User: The target is an AgmX/PglI C-terminal domain-containing protein from Nannocystis.

Target sequence: MLLTTIVTATTPARAGDGSLEKDEIRKVVKTHIQEIRSCYNEGLSRKPTMAGKLTVDFEIAAGGEVSSSQIQQGSTLADPKVEGCVAAAVQSWKFPAPTGGSVHVSYPFEFAPG

Starting minibinder: PIPEKIKKRGKKFLKRVKKEFKKKAKEDEEIEFDEEEPYIFPNEDNGKNYNYIYAKLIIRKPKKQ

The two are predicted to dock like this:
Amino acid sequence: MLLTTIVTATTPARAGDGSLEKDEIRKVVKTHIQEIRSCYNEGLSRKPTMAGKLTVDFEIAAGGEVSSSQIQQGSTLADPKVEGCVAAAVQSWKFPAPTGGSVHVSYPFEFAPG
Amino acid sequence: PIPEKIKKRGKKFLKRVKKEFKKKAKEDEEIEFDEEEPYIFPNEDNGKNYNYIYAKLIIRKPKKQ
């Protein structure tokens, strides 16, 4: 293997090139679902009929931290306090470190009466 | 246990999410849907009138060139 080391043809890691098992992502979200519930409950205390859709776009960095967390445009929940609460909660989450780069996740939530 | 009516709403939620994200997909992105059913989480803190939170995992990946 000597001879002029041919450089690895490794492509630089790009945003979204990482890999993390879906089960690992689900486990973390499930562990923290109470934070989402709390956000919604605060909204319900102000508007008992609150319902709608809210999608969180977030990035899991190579170290497992959430590097960005934003509410996707088109939320029908239409409550900035609940939206901010959810985005901030997700921003604080920690995941197992992805391999190969970061992971982009969209997590649609719908809040509805029973 | 989750009432059958709510399970049916969960299936409708999943169908809607899949359709919406396929329409929104950027030309340079792939959308991976989680194969598991949506999570349906009752909001038991709402007294006798339960609310539900439906959630689905979607991973967005860049398309290969």
């Amino acid at each position: 293997m000597l001879l002029t080391t041919i450089v690895t043809a490794t492509t630089p890691a790009r945003a979204g090139d990482g890999s993390l098992e879906k089960d690992e992502i689900r486990k973390v979200v499930k562990t923290h679902i109470q934070e989402i519930r709390s956000c919604y409950n605060e909204g319900l205390s102000r508007k008992p009929t609150m319902a709608g859709k809210l999608t969180v776009d977030f990035e899991i960095a190579a170290g497992g931290e959430v590097s960005s967390s934003q509410i996707q445009q088109g939320s029908t929940l239409a409550d900035p306090k609940v939206e901010g609460c959810v985005a901030a909660a997700v921003q604080s989450w920690k995941f197992p470190a992805p391999t190969g780069g970061s992971v982009h996740v969209s997590y649609p939530f719908e809040f509805a009466p029973g | 246990p989750i009432p059958e009516k709510i399970k049916k709403r969960g299936k409708k939620f999943l169908k809607r999410v899949k359709k919406e994200f396929k329409k929104k997909a950027k030309e340079d992105e792939e959308i991976e849907f989680d194969e598991e059913e949506p999570y349906i989480f009752p909001n038991e803190d709402n007294g006798k009138n339960y609310n539900y939170i439906y959630a689905k995992l979607i991973i967005r990946k860049p398309k290969k060139q």

Model: All structures and binding effects here are computed predictions, not laboratory measurements.

User: Binder Y39 lies against target R26 and hydrogen-bonds to it, while binder Y54 touches target E110 and pairs with its backbone. What happens to affinity with Y39F and Y54F?

Model: Predicted affinity holds steady, so the starting design remains the reference. F39 loses the hydrogen bond but rests against target R26 and K30. F54 keeps its contacts and also reaches target A112. The rings may suffice here without their hydroxyls, though opposing effects could cancel.

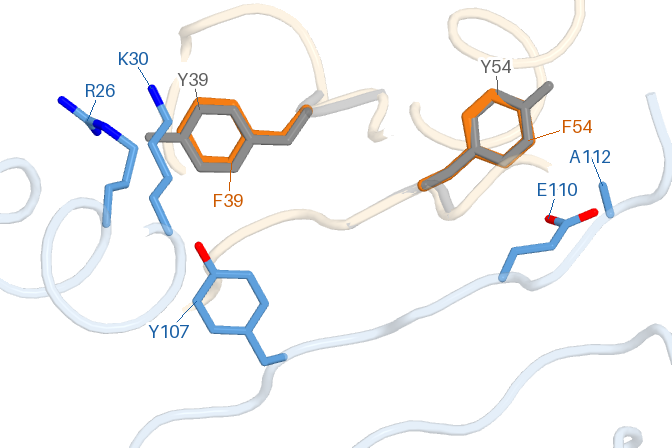
Y39F and Y54F near target R26, K30, E110 and A112, with old side chains gray, new ones orange and target residues blue. Throughout, dashed lines are the polar contacts of just the one model drawn; only those that persist from model to model count as bonds in the text.

User: Binder E36, in a loop, leans on target R26. Does E36P improve binding, or is it a liability?

Model: It's a large predicted liability and is dropped. The variant has no reliable bound arrangement, so its contacts can't be read. Proline removes a negative charge near an arginine and restricts the backbone, and either could unsettle this loop.

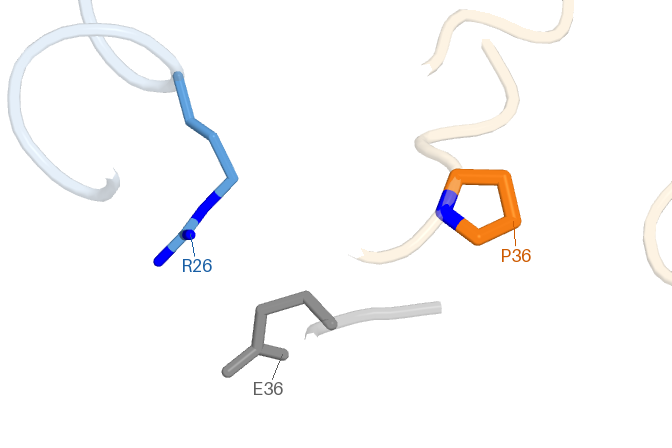
E36P near target R26, with the variant laid onto the earlier design's pose.

User: Next are I40A, N49K and K56M. Binder I40 and N49 have no lasting target contact, and strand residue K56 makes a backbone hydrogen bond with target P108. Is binding improved over the reference?

Model: Yes, predicted binding improves, and this becomes the reference. M56 keeps the backbone bond, while A40 and K49 stay off the target. Binder E36 gains a hydrogen bond to target Y107, and binder Y39 and I53 meet target I33 and F109, respectively, although binder I6 and R9 lose contacts at the target's C-terminus. The binder may sit better overall, but no single mutation can take the credit.

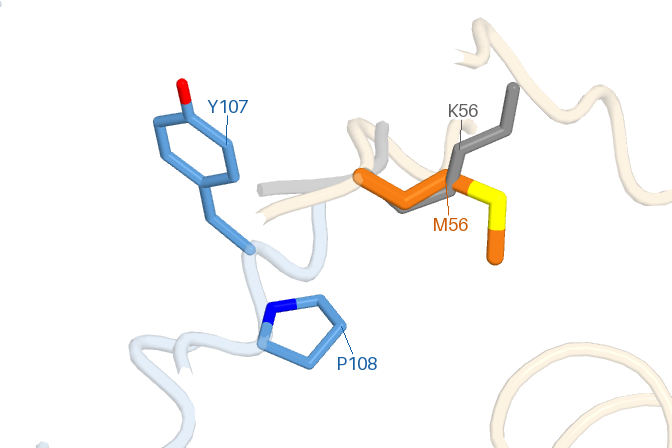
K56M beside target Y107 and P108.

User: Binder Y39 now rests on target I33, and M56 bonds to the backbone of target P108. Do Y39L and M56S strengthen binding?

Model: No, modelled binding gets weaker, and the reference stands. S56 keeps the backbone bond, but L39 touches target K30 instead of I33. Binder E36 loses its bond to target Y107, and binder F41 leaves target R37. The smaller side chains may support the binder's sheet less well against the target helix.

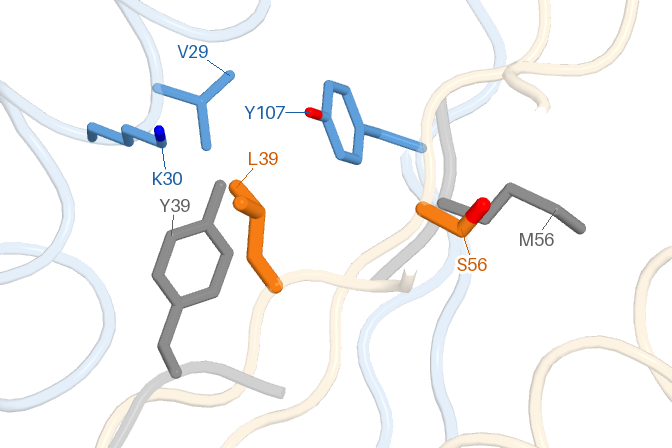
Y39L and M56S near target V29, K30 and Y107, with the old binder laid onto the new pose.

User: Binder K24 hydrogen-bonds to target Q72, and binder E36 touches target R26 and bonds to Y107. True or false: a variant with K24E and E36P binds less tightly than the reference.

Model: True, it is predicted to bind less tightly and is set aside. Neither new residue holds on to the target, so both hydrogen bonds go. E36P is the likelier culprit, given its effect alone, though K24E's share is unknown.

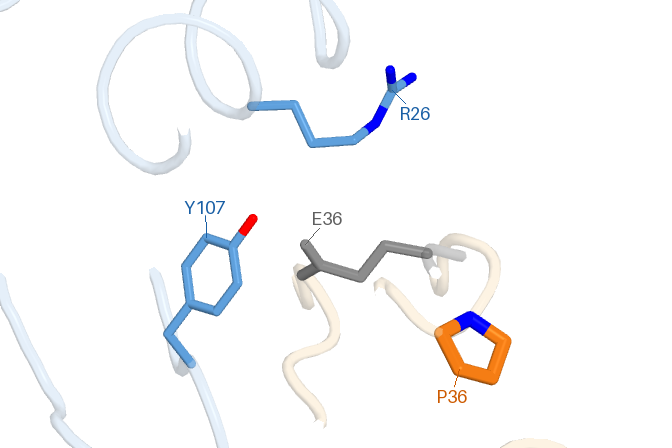
E36P beside target R26 and Y107.

User: Binder N51, early in the third strand, sits against target P113. What happens to affinity with N51D?

Model: Computed affinity holds steady, and the reference is unchanged. D51 only grazes target P113 and G114, and binder M56 loses its backbone bond to target P108. The contacts don't explain why these losses cost so little.

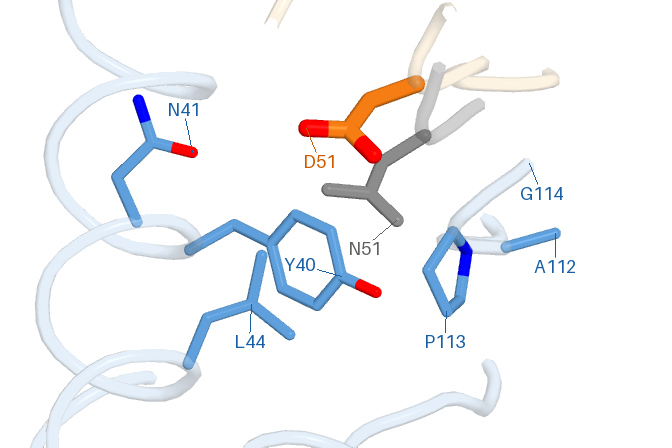
N51D among target Y40, N41, L44, P113 and G114.

User: Binder R9, in the helix, just brushes target G114, and strand residue A55 nestles against target Y107 and F109. Do R9G and A55H help, or are they a liability?

Model: Neither; the pair is predicted to be neutral and isn't kept. G9 is out of contact. H55 touches both aromatic residues and hydrogen-bonds to target Y107, while binder E36 loses its own bond to that tyrosine. There seems to be room for histidine, but it may simply trade one bond for another.

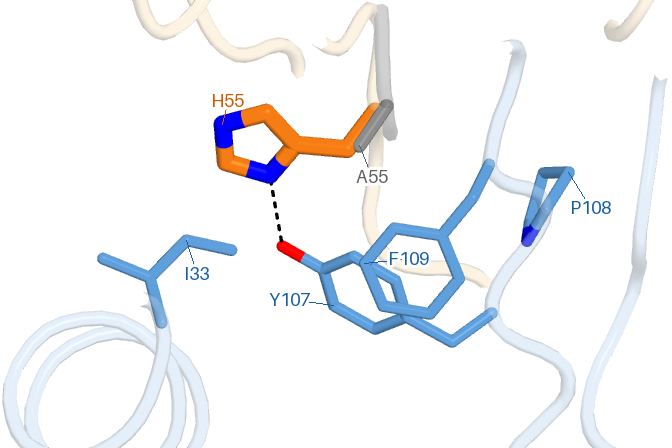
A55H among target I33, Y107, P108 and F109.

User: Binder D45 is a loop residue without a stable target contact, and Y54 touches target E110 and pairs with its backbone. Compared with the reference, is binding better with D45K and Y54F?

Model: Yes, it improves in the prediction, making this the new reference. F54 keeps the same contacts and K45 adds none, so the contacts don't account for the gain. The charge reversal could act at a distance, but neither mutation is tested alone.

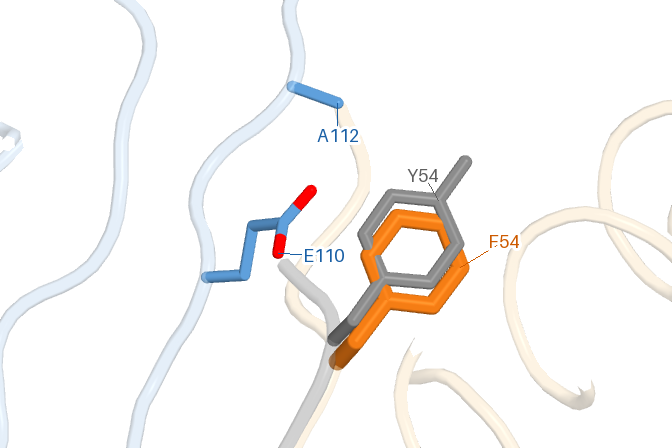
Y54F beside target E110 and A112.

User: Binder K12 and K23 are in the helix, and neither engages the target. Do K12E and K23E strengthen binding?

Model: No, binding is expected to weaken, so the lysines stay. The glutamates don't engage the target either, and binder E44 loses a hydrogen bond to target N41. Reversing both charges might disturb the helix or its attraction to the target, but direct contacts offer little explanation.

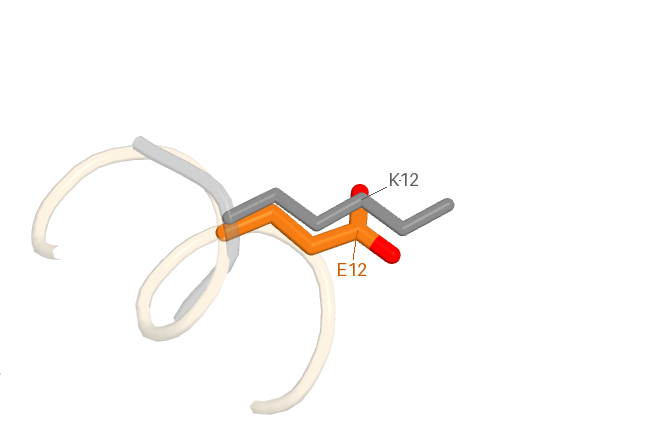
K12E, with no target residue close enough to draw.

User: In this reference, binder R9 forms a salt bridge with target E110. Binder N51 touches target P113 and hydrogen-bonds to the backbone of G114. True or false: R9K with N51H binds less tightly.

Model: True, predicted binding is weaker, and both are discarded. K9 makes no salt bridge, perhaps because lysine is shorter than arginine. H51 lies against target Y40 and P113 but lacks the G114 bond. Binder Y50 and E44 also lose their bonds to target G114 and N41, respectively. The added ring contact apparently doesn't repay these polar losses.

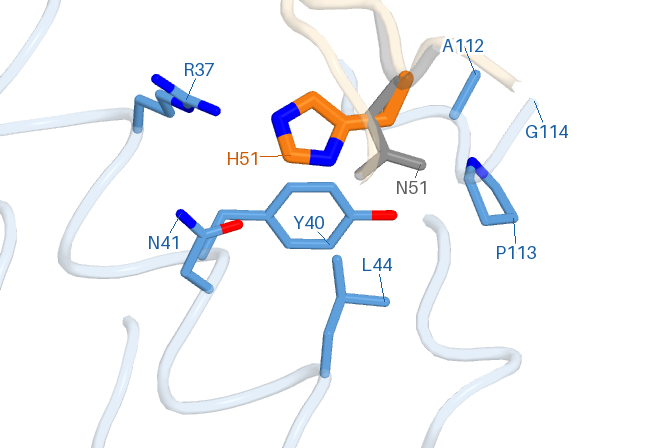
N51H among target R37, Y40, N41, P113 and G114.

User: Binder R9 and R16 both form salt bridges with target E110, and binder Y50 pairs with the backbone of target G114. What happens to affinity with R9F, R16Q and Y50W?

Model: Modelled affinity falls sharply, and the reference stays. W50 keeps the backbone bond, but F9 merely rests against target E110 and Q16 only skims target K53. Binder P42 also loses its backbone bond to target R37. Stripping E110 of its positive partners is a plausible cause, although W50 could contribute.

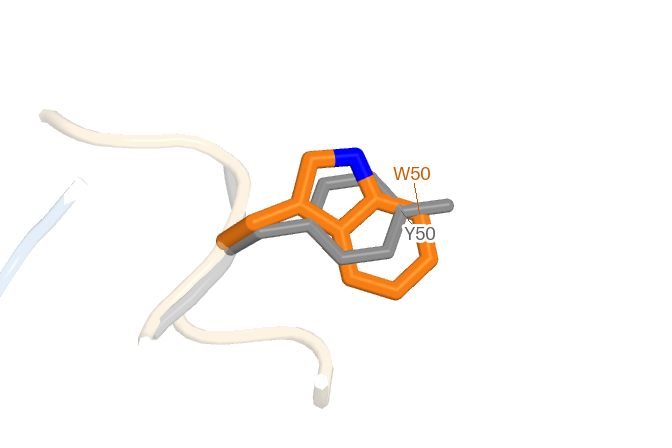
Y50W, with no target residue near enough to show.

User: In the current reference, binder K24 bonds to target Q72, while binder E36 touches target R26 and Y107 and bonds to the latter. Do K24E and E36P improve binding here, or are they a liability?

Model: They're a predicted liability again and are not adopted. Both positions let go of the target, and binder R60 no longer lies against target H104. Proline cannot reproduce glutamate's bond to the tyrosine hydroxyl, which probably accounts for part of the decline.

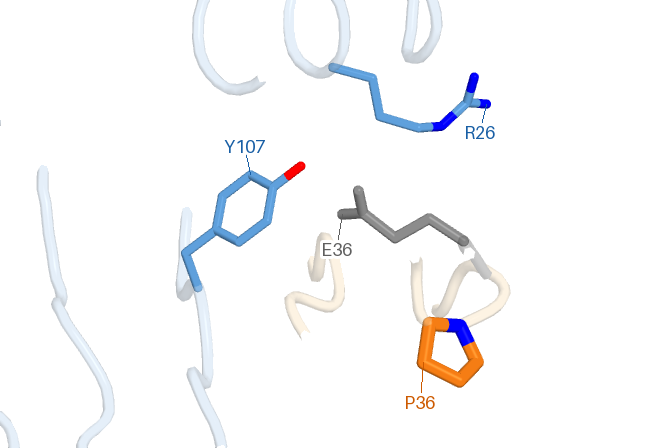
E36P near target R26 and Y107.

User: Binder D34, in the first strand, touches target K22 and forms a salt bridge with R26, and it lies near the like charge of target D23. Does D34G improve binding over the reference?

Model: Yes, computed binding improves, and D34G joins the reference. G34 hardly meets the target, but binder F33 and E35 gain backbone hydrogen bonds to target K22 and R26, respectively. Glycine removes the repulsion from D23 and probably lets the neighboring backbone settle into place, which seems to outweigh the lost salt bridge.

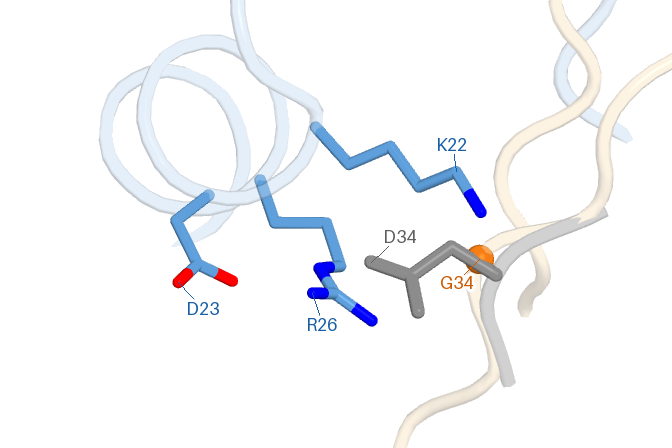
D34G beside target K22, D23 and R26.

User: Binder loop residues K26 and K48 have no persistent target contact, and Y39 rests on target I33. Do K26P, Y39F and K48E strengthen binding?

Model: No, predicted binding gets much weaker, and the variant is dropped. P26 and E48 stay off the target, while F39 touches target K30 and I33. Binder K24, E35 and E36 lose their hydrogen bonds to target Q72, R26 and Y107, respectively. A proline just after the helix may distort this region, but the mutations can't be separated.

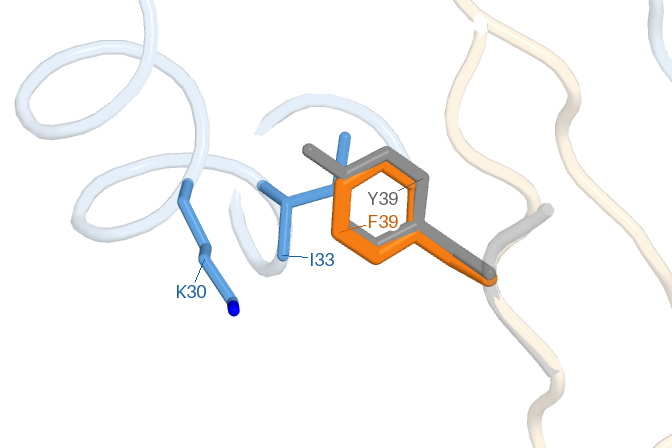
Y39F beside target K30 and I33.

User: Binder Y39 contacts target I33, and M56 bonds to the backbone of target P108. True or false: Y39F with M56L binds less tightly than the reference.

Model: True, according to the prediction, so the reference holds. L56 keeps the backbone bond and F39 adds contact with target K30. However, binder E35 loses its bond to target R26, and binder E36 parts from target Y107. Even these conservative mutations may shift that loop.

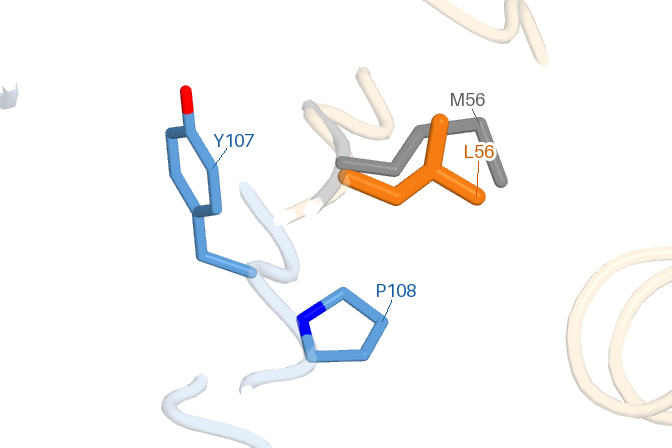
M56L beside target Y107 and P108.

User: Binder I31, in the first strand, makes no regular contact with the target. What happens to affinity with I31L?

Model: Predicted affinity holds steady, and I31 is retained. L31 also stays clear of the target, as might be expected for so similar a side chain. Binder E32 gains a salt bridge with target K22, without evident benefit.

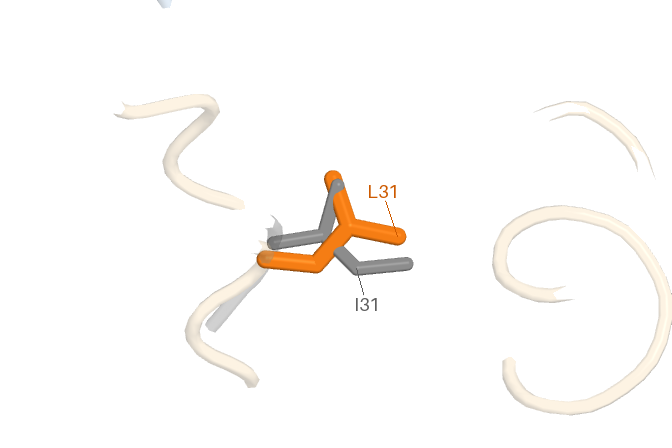
I31L, with no target residue within drawing range.

User: Binder A25, just past the helix, doesn't engage the target, and Y39 lies on target I33. Do A25K and Y39F improve binding, or are they a liability?

Model: They're a liability in the model and are left out. K25 finds no partner, F39 touches target K30 and I33, and binder I53 leaves target F109. Binder E35 loses its bond to target R26, as in every Y39F variant since D34G. Tyrosine may help support that newer loop arrangement, though Y39F is never tested alone and was part of a neutral pair earlier.

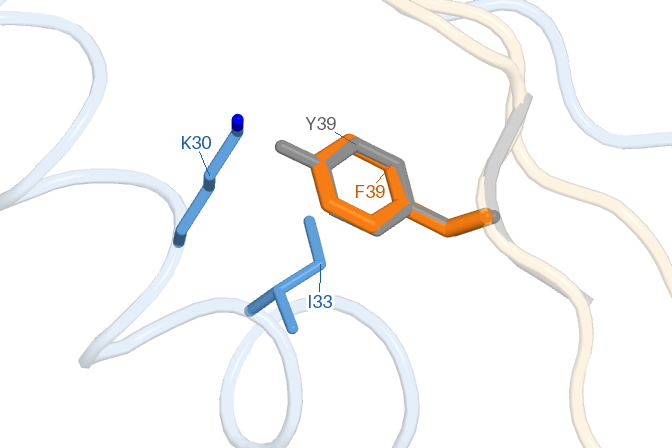
Y39F near target K30 and I33.

User: Which design is best overall, and what does this target want from a binder?

Model: The best is the reference carrying D34G, I40A, D45K, N49K, Y54F and K56M. It is predicted to bind far better than the start, with a confidently modelled interface.

Final sequence: PIPEKIKKRGKKFLKRVKKEFKKKAKEDEEIEFGEEEPYAFPNEKNGKKYNYIFAMLIIRKPKKQ

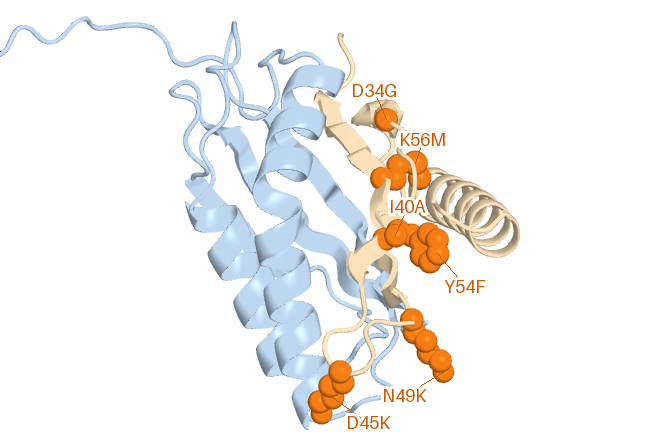
The whole final complex, with the target pale blue, the binder pale orange and side chains that differ from the start as orange spheres.

The predictions favor a binder strand, positions 50 to 60, that pairs backbone to backbone with the target from H104 to G114. Along it, hydrophobic binder residues I53, A55, L57 and I59 cover target F111, F109, Y107 and I25. Binder Y39 and F41 lay aromatic rings on target I33, and binder F13 and V17 cover target P108. Most of this core is never mutated, so its support comes from the modelled structure.

Around the core, the predictions favor arginines at binder 9 and 16 for target E110, glutamate at 36 for target Y107, and glycine rather than aspartate at 34, near target D23. They also lean toward keeping binder K24 for target Q72, N51 for target G114, and methionine at 56.

The clearest thing to avoid is proline at binder 36. On evidence from combined mutations, the predictions also disfavor removing the arginines beside target E110, turning the binder's helix lysines into glutamates, placing proline at binder 26, and replacing binder Y39 in the final design.